# Substitutions in a minibinder against V-type ATP synthase subunit F

The target is bacterial V-type ATP synthase subunit F.

Target sequence: MSNKIAFIGDRSTILPFSALGAKVYPIKKDEDLRGFKPSEFVVVFVTEEVRAEKKDFFDRLGEKIVIIPSLKGKKTSQLERVDAAIRRATGRTE

Starting minibinder sequence: MSEKEARRAKDQVLLFMLVRTALIERGIKVDADTIRFAKNAIKDLEATGSPSLKKIIRKLKSFLKFLKEEARK

A model of the two together, with the target as the first chain:
């Protein structure tokens, strides 16, 4: 995974991706995002909670932002979203 | 592995698959480390012996086939 990919969110959700070469920005509730420069990245994954907390900042980044679920929270649509994304990538209808 | 640990492992694998699918949709190259991760995740989930994981294991195996095809490009 290249250093052109960033993850922003709670430590337990994003930290494993640093082992695969992504830049990770662990952030606690109400913590300021420091040292993050959006121009350095082609895609930025941000947890739903952090995106909601800093909505204006992330919405200005447009297509660069991908919203991901936090592993701390369980959402009923999370499995369905993963299934749909896999189907789109693999071309399968099921 | 405890049932709680199996559920957490499943959730982490699902997150990883979501991320990799988003990268593929954007044309970002999928590398050999992704294939290795998927193979190891399947082994770990099968080792739990949990029948509730059969569906996700099947989906992971299908995704692994897709990753192997992409890697041949």
């Amino acid at each position: 995974m290249s250093n052109k990919i960033a993850f922003i969110g709670d430590r337990s959700t994003i930290l494993p991706f640093s082992a695969l070469g992504a830049k990770v920005y662990p952030i606690k509730k109400d913590e300021d995002l420091r040292g993050f420069k959006p121009s350095e990245f082609v895609v930025v994954f941000v947890t739903e909670e952090v995106r909601a907390e800093k909505k204006d900042f992330f919405d200005r980044l447009g297509e660069k932002i991908v919203i991901i679920p936090s592993l701390k929270g369980k959402k009923t649509s999370q499995l369905e979203r993963v299934d749909a994304a896999i189907r789109r990538a693999t071309g399968r209808t099921e | 592995m405890s049932e709680k640990e199996a559920r957490r492992a499943k959730d982490q694998v699902l997150l990883f698959m979501l991320v990799r699918t988003a990268l593929i949709e954007r044309g970002i190259k999928v590398d050999a480390d992704t294939i290795r991760f998927a193979k190891n995740a399947i082994k770990d989930l099968e080792a739990t012996g949990s029948p509730s994981l059969k569906k996700i294991i099947r989906k992971l195996k299908s995704f692994l086939k897709f990753l192997k095809e992409e890697a041949r490009k």

All structures and outcomes below are computed predictions, and none comes from an assay.

## Trial 1

The predicted effect of L15W/I24L is a large decrease in binding relative to the parent sequence, meaning the best design so far. Binder L15, in helix 1, sits among target F17, I68, P69 and L71, whereas binder I24 has no consistent contact. The variant cannot be placed reliably on the target. Tryptophan may be too bulky for this hydrophobic site, although its effect is not isolated.

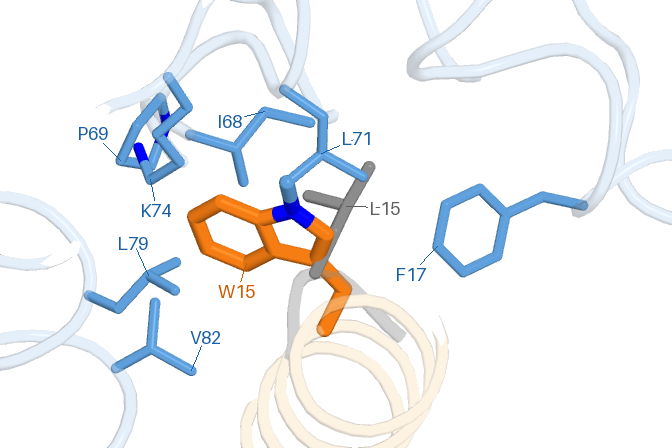
L15W near target F17, I68, P69 and L71, with the old side chain in gray, the new one in orange and target residues in blue. Each close-up shows one of several predicted models, with close polar atoms joined by dashes; the text counts only contacts that most of the models share.

## Trial 2

With Q12E/S62K, the binder is expected to bind much more tightly. In helix 1, E12 keeps the glutamine's contact with target L71. In helix 3, K62 gives up the serine's hydrogen bond to target R92. The binder repositions, bringing its R8, I28 and F37 against target L71, V42 and G21, respectively, while other contacts lapse. The gain may come from this rearrangement, since neither new residue adds a contact. Both substitutions enter the parent sequence.

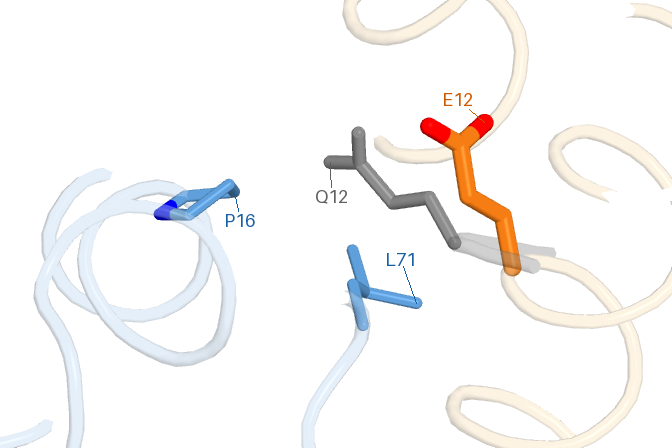
Q12E beside target P16 and L71.

## Trial 3

The computed binding call for K10M/L14M is a large loss. Position 10 of helix 1 stays clear of the target, while position 14 trades contact with target L79 and D83 for Q78, L79 and V82. The pose moves, and binder F16 and F37 separate from target F17 and G21. Methionine's longer reach may favor a poorer seating of the helix. The parent sequence is kept.

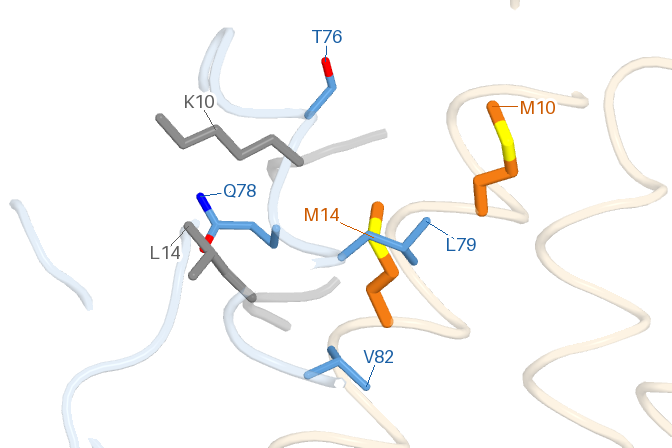
L14M and K10M with target T76, Q78, L79 and V82.

## Trial 4

If tested, E12D/V19F is predicted to fall far behind the parent sequence. In helix 1, E12 lies against target L71, and V19 nestles among the rings of target F7, F17 and F45. No dependable complex emerges for the variant. Another ring could overfill that aromatic cluster, and the shorter aspartate could reach L71 less well. Neither substitution is kept.

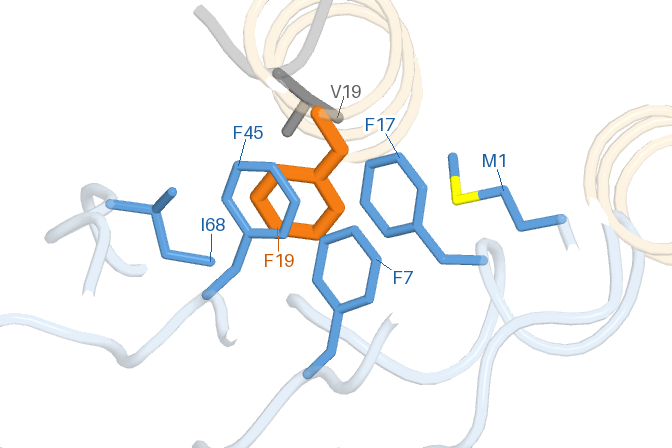
V19F overlaid on the parent pose, among target F7, F17, F45 and I68.

## Trial 5

The model suggests that L14R/S50H raises affinity for the target. R14 loses the leucine's contacts with target L79 and D83, but H50, in a loop, rests against target R81 and hydrogen-bonds to it, where serine had no regular partner. Binder R8 also reaches target L79, and binder L45 meets target I86 and A89. These additions plausibly outweigh the lost leucine contacts. The pair is carried forward.

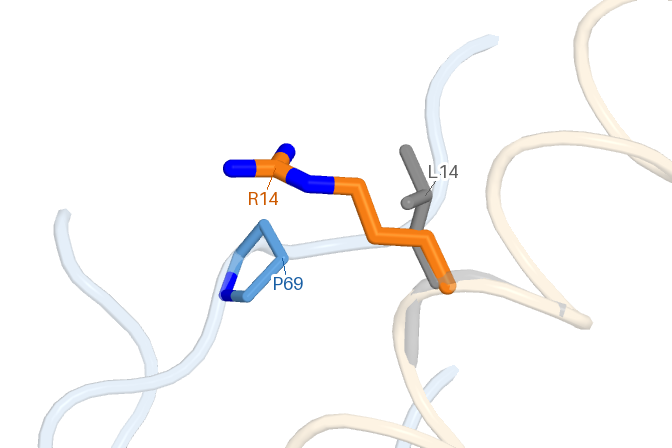
L14R near target P69.

## Trial 6

For F16Y/R26M, the predicted change in binding is a steep decrease. Both positions lie in helix 1, where F16 contacts target F17, and R26 lies along target V43 and hydrogen-bonds to the backbone of target E63. The variant's placement is uncertain. Methionine cannot donate that hydrogen bond, and tyrosine brings a hydroxyl to a nonpolar contact, so either could contribute. The parent sequence stands.

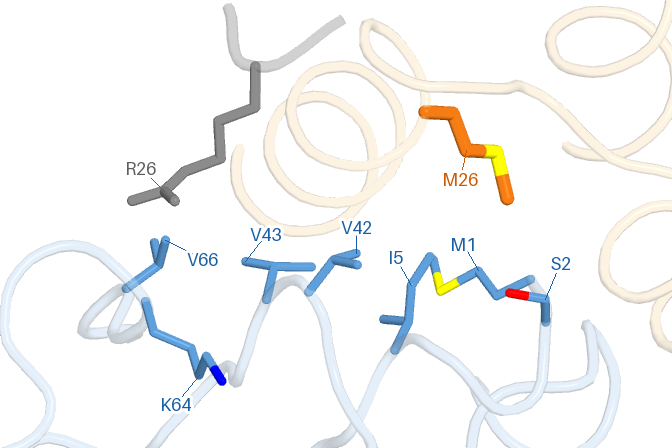
R26M overlaid on the parent pose, near target V42, V43, K64 and V66.

## Trial 7

With E5G/F16E, the binder is expected to bind less tightly. Glycine removes a marginal contact with target Q78 and may loosen helix 1. E16 only grazes target F17 and L20, probably because a carboxylate is a poor substitute for a ring beside these nonpolar residues. In the altered pose, binder M17 and L18 gain hydrophobic partners, but binder I28 leaves target V42 and V43. The pair is dropped.

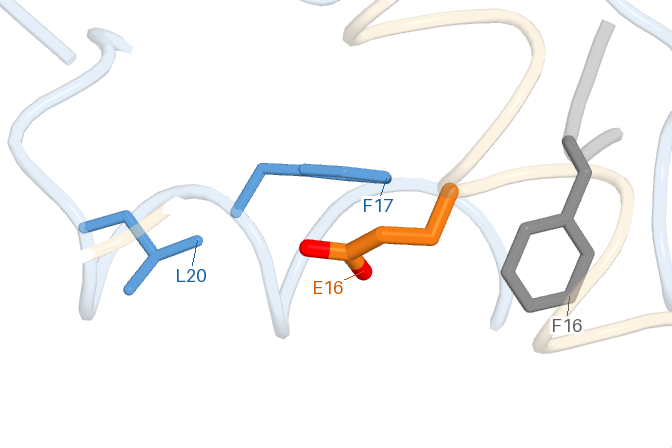
F16E beside target F17 and L20.

## Trial 8

The predicted call for F16R/A22W is a large loss of binding. Binder F16 normally meets target F17, and A22, further along helix 1, fits against target F45 and V66. The model finds no reliable arrangement for the variant. Tryptophan likely needs more room than these strand residues allow, and arginine again makes position 16 more polar. The parent sequence is unchanged.

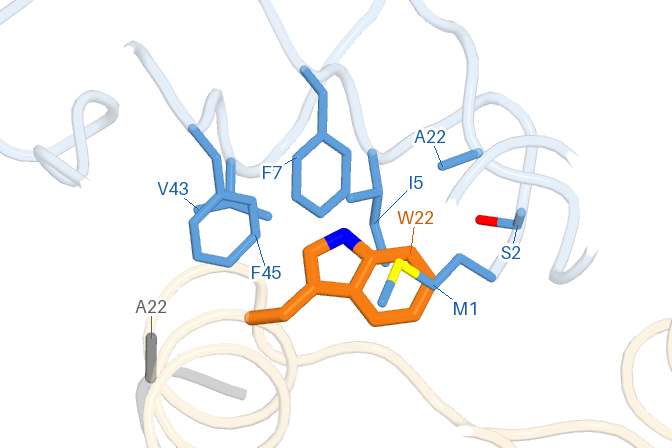
A22W overlaid on the parent pose, near target I5, F7, V43 and F45.

## Trial 9

D11Y/E12L is predicted to finish well behind the parent sequence. These helix 1 neighbors both face target L71, with D11 making only light contact. The variant has no trustworthy bound structure. Although nonpolar side chains might seem suited to a leucine, the pair adds bulk and removes negative charge, and the contacts do not reveal which matters. Both substitutions are discarded.

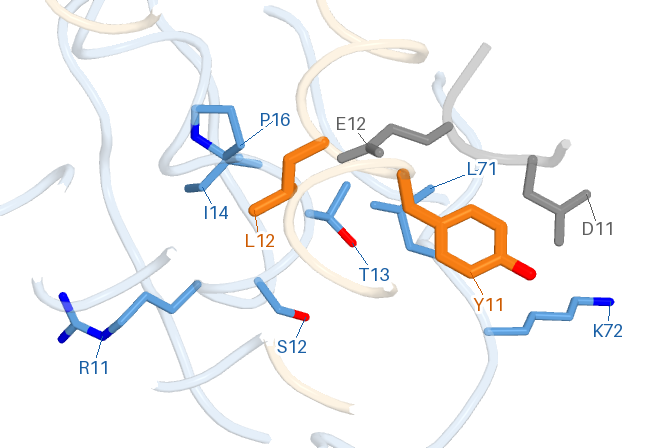
D11Y and E12L overlaid on the parent pose, near target S12, T13, P16 and L71.

## Trial 10

According to the model, R8M/V19S leaves affinity much lower than before. In helix 1, R8 hydrogen-bonds to the backbone of target S12 and lies against target L71 and L79, whereas M8 meets only target K74. S19 retains target F7 and F45 but loses F17, and the pose changes. Together with trial 4, this suggests that position 19 suits a compact hydrophobic residue, though the lost arginine may matter as much. The parent sequence is retained.

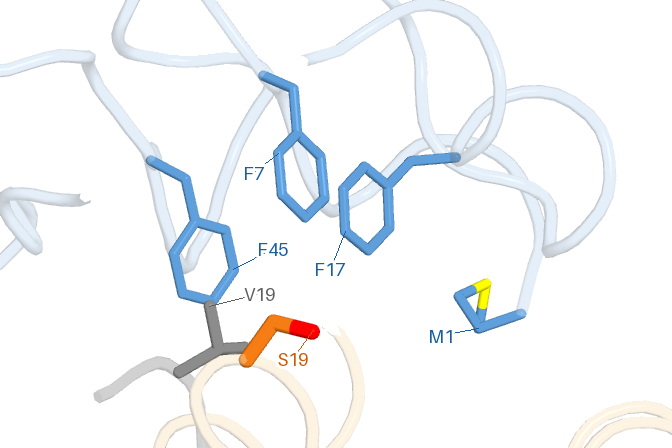
V19S with target M1, F7, F17 and F45.

## Trial 11

The computed effect of D44M/L53A is a large decrease in binding. M44, in helix 2, keeps the aspartate's contact with target A89. In helix 3, L53 covers target V82 and A85, but alanine only brushes V82. Binder R8 and E12 also lose target L71, although contacts form elsewhere. Reduced cover of the target's hydrophobic helix face is a plausible cause. Neither substitution is adopted.

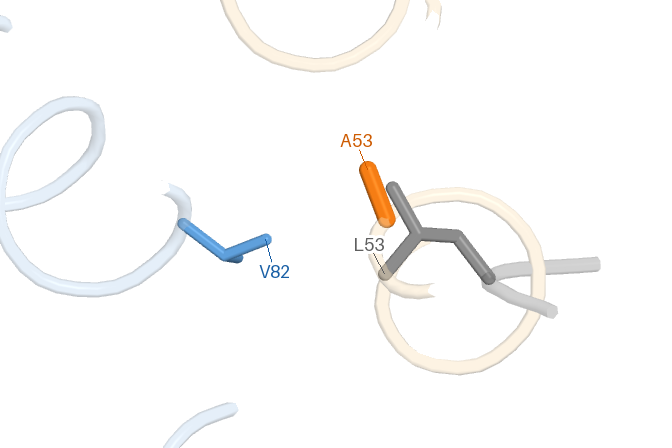
L53A beside target V82.

## Trial 12

With L45F/S52R, the binder is expected to bind far less tightly. L45, in helix 2, spans target A85, I86 and A89, while phenylalanine contacts only I86. R52, in helix 3, loses the serine's contact with target Q78. Both larger side chains engage less of the same target helix, which suggests a poorer match in shape. The parent sequence stays in place.

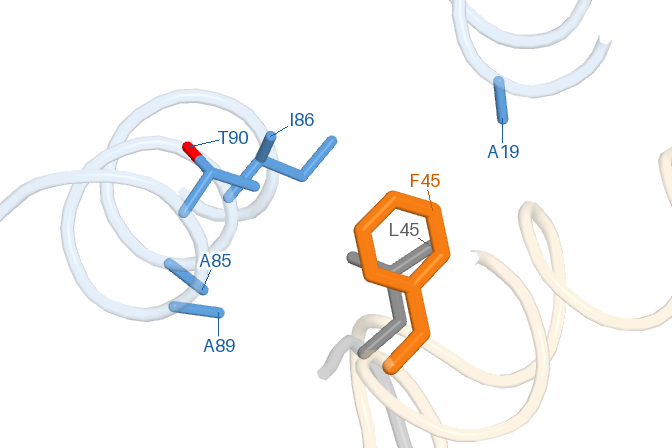
L45F near target A85, I86, A89 and T90.

## Trial 13

For A22F/L23R, the computed call is a large loss of binding. Both helix 1 residues contact target F45 in the parent sequence, and A22 also meets target V66. The variant cannot be positioned with confidence. As in trial 8, a ring at position 22 may crowd the strands, while R23 would bring a charge to a nonpolar surface. The pair is rejected.

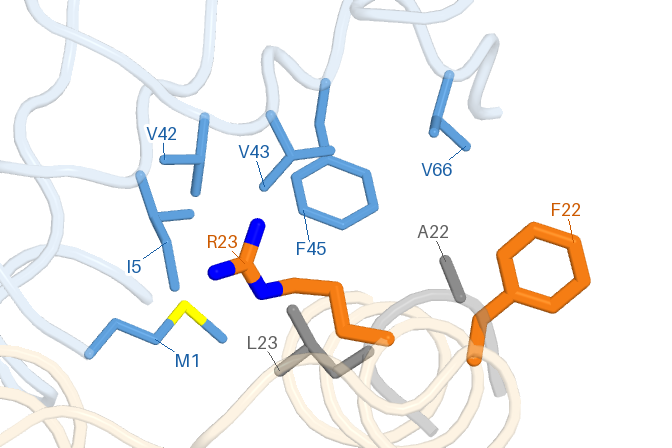
A22F and L23R overlaid on the parent pose, near target I5, V43, F45 and V66.

## Trial 14

If tested, R8I/H50K is expected to trail the parent sequence by a wide margin. Binder R8 and H50 hydrogen-bond to the target's S12 backbone and R81, respectively, and neither replacement holds a lasting contact in the shifted pose. Isoleucine has no side-chain donor, and lysine could be repelled by R81. The parent sequence is kept.

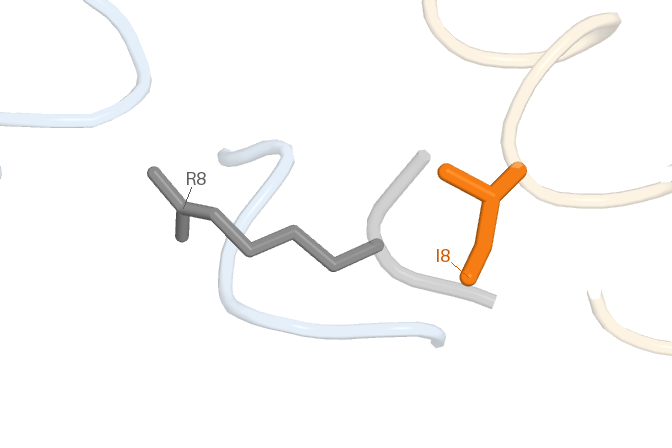
R8I, with no target residue close enough to be drawn.

## Trial 15

The model suggests that E12K/L67Y sharply lowers affinity. K12 still meets target L71 and adds a salt bridge to target D83, while Y67, in helix 3, loses a faint contact with target M1. The binder moves, and its F16, T34 and F37 lose target F17, S2 and A19, respectively. The salt bridge may come at the cost of a better overall fit. Neither substitution is carried forward.

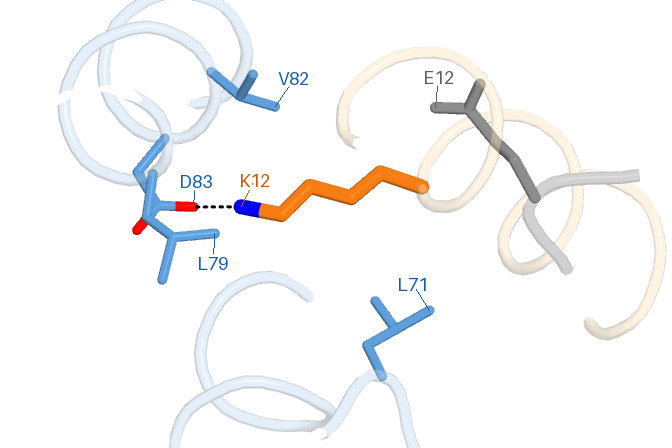
E12K with target L71, L79, V82 and D83.

## Trial 16

The predicted change for T34V/I56W is a large drop in binding. T34, in helix 2, touches target M1 and S2 and hydrogen-bonds to the M1 backbone. Valine, similar in shape but lacking the hydroxyl, keeps only nonpolar contact with M1. W56, in helix 3, loses the isoleucine's contact with target P16. Binder D31 gains a hydrogen bond to the M1 backbone, apparently without compensating. The parent sequence remains.

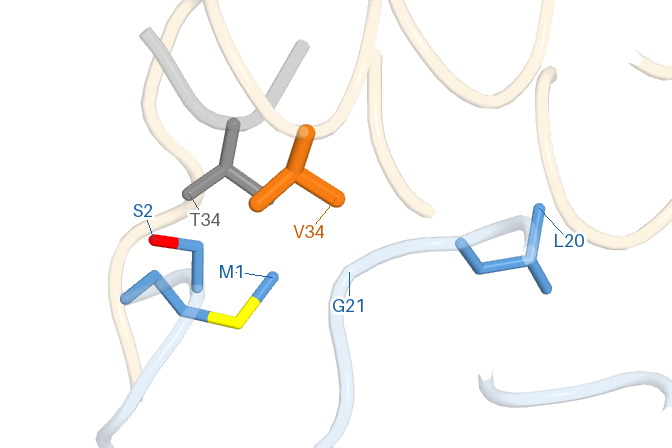
T34V near target M1, S2, L20 and G21.

## Trial 17

With L15M/L45I, binding is expected to be much weaker. M15 keeps target F17 and I68 but exchanges L71 for P69, and I45 keeps target A85 and I86 but loses A89. Binder R8 also withdraws from target L71 and L79. Both substitutions preserve hydrophobicity, so leucine's particular shape probably matters at one or both sites. The pair is not retained.

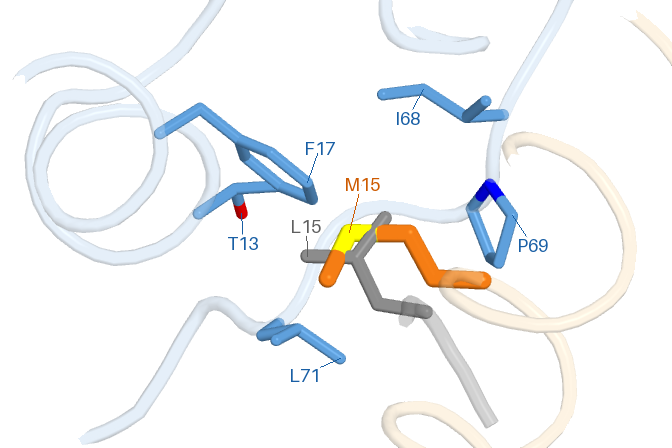
L15M among target T13, F17, I68, P69 and L71.

## Trial 18

The computed binding call for R8M/H50D is a large loss. M8 makes none of the arginine's contacts with target S12, L71 and L79. D50 forms no stable interaction with target R81, despite their opposite charges. The result echoes trial 14, but both trials alter the same positions, leaving their separate contributions unresolved. The parent sequence stands.

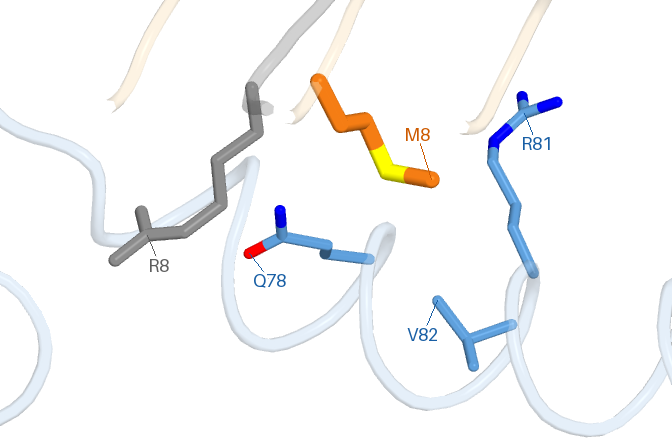
R8M with target Q78, R81 and V82.

## Trial 19

R20Q/K68E is predicted to come out ahead of the parent sequence. Neither original residue contacts the target consistently. Q20, in helix 1, just reaches target M1, and E68, in helix 3, remains out of contact. In the adjusted pose, binder F16 moves from target F17 to L20, and binder M17 and L18 gain target I86 and V82, while binder A22 loses target V66. The benefit may be indirect, through lower positive charge or the reseating of helix 1. Both substitutions are carried forward.

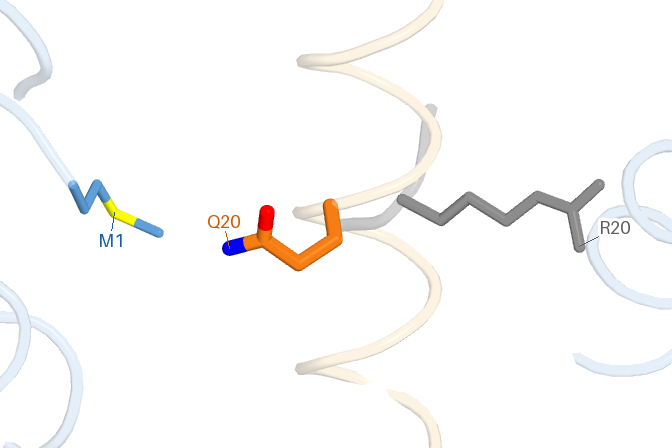
R20Q near target M1.

## Final design and interface preferences

The best design overall carries Q12E/L14R/R20Q/S50H/S62K/K68E. It is predicted to bind far more tightly than the starting sequence, and its interface is modelled with confidence.

Final sequence: MSEKEARRAKDEVRLFMLVQTALIERGIKVDADTIRFAKNAIKDLEATGHPSLKKIIRKLKKFLKFLEEEARK

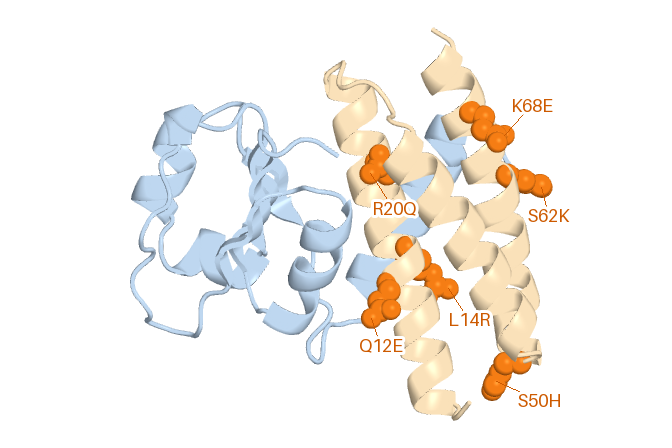
The final complex, with the target in pale blue, the binder in pale orange and side chains that differ from the start as orange spheres.

The predictions favor a closely fitted hydrophobic face on binder helix 1, though paired substitutions make each position's preference an inference. L15 suits the site formed by target F17, I68 and L71, and compact V19 suits target F7, F17 and F45. Small A22 and nonpolar L23 cover target F45. Phenylalanine at position 16 meets target L20, and M17 and L18 engage target I86 and V82.

Around this core, the predictions favor arginine at binder position 8 for the backbone of target S12, glutamate at 12 beside target L71, and arginine at 26 along target V43 and V66. In the final model, binder K59 also forms a salt bridge with target D83. Binder T34, L45, H50 and L53 appear worth keeping, although their earlier contacts are not evident in that model.

The predictions disfavor aromatic bulk at binder positions 15, 19, 22 and 45, and added polarity at 16, 19 and 23. Even conservative hydrophobic replacements or a new salt bridge can accompany a large predicted loss, so the fit of the whole binder appears to count for more than any single added contact.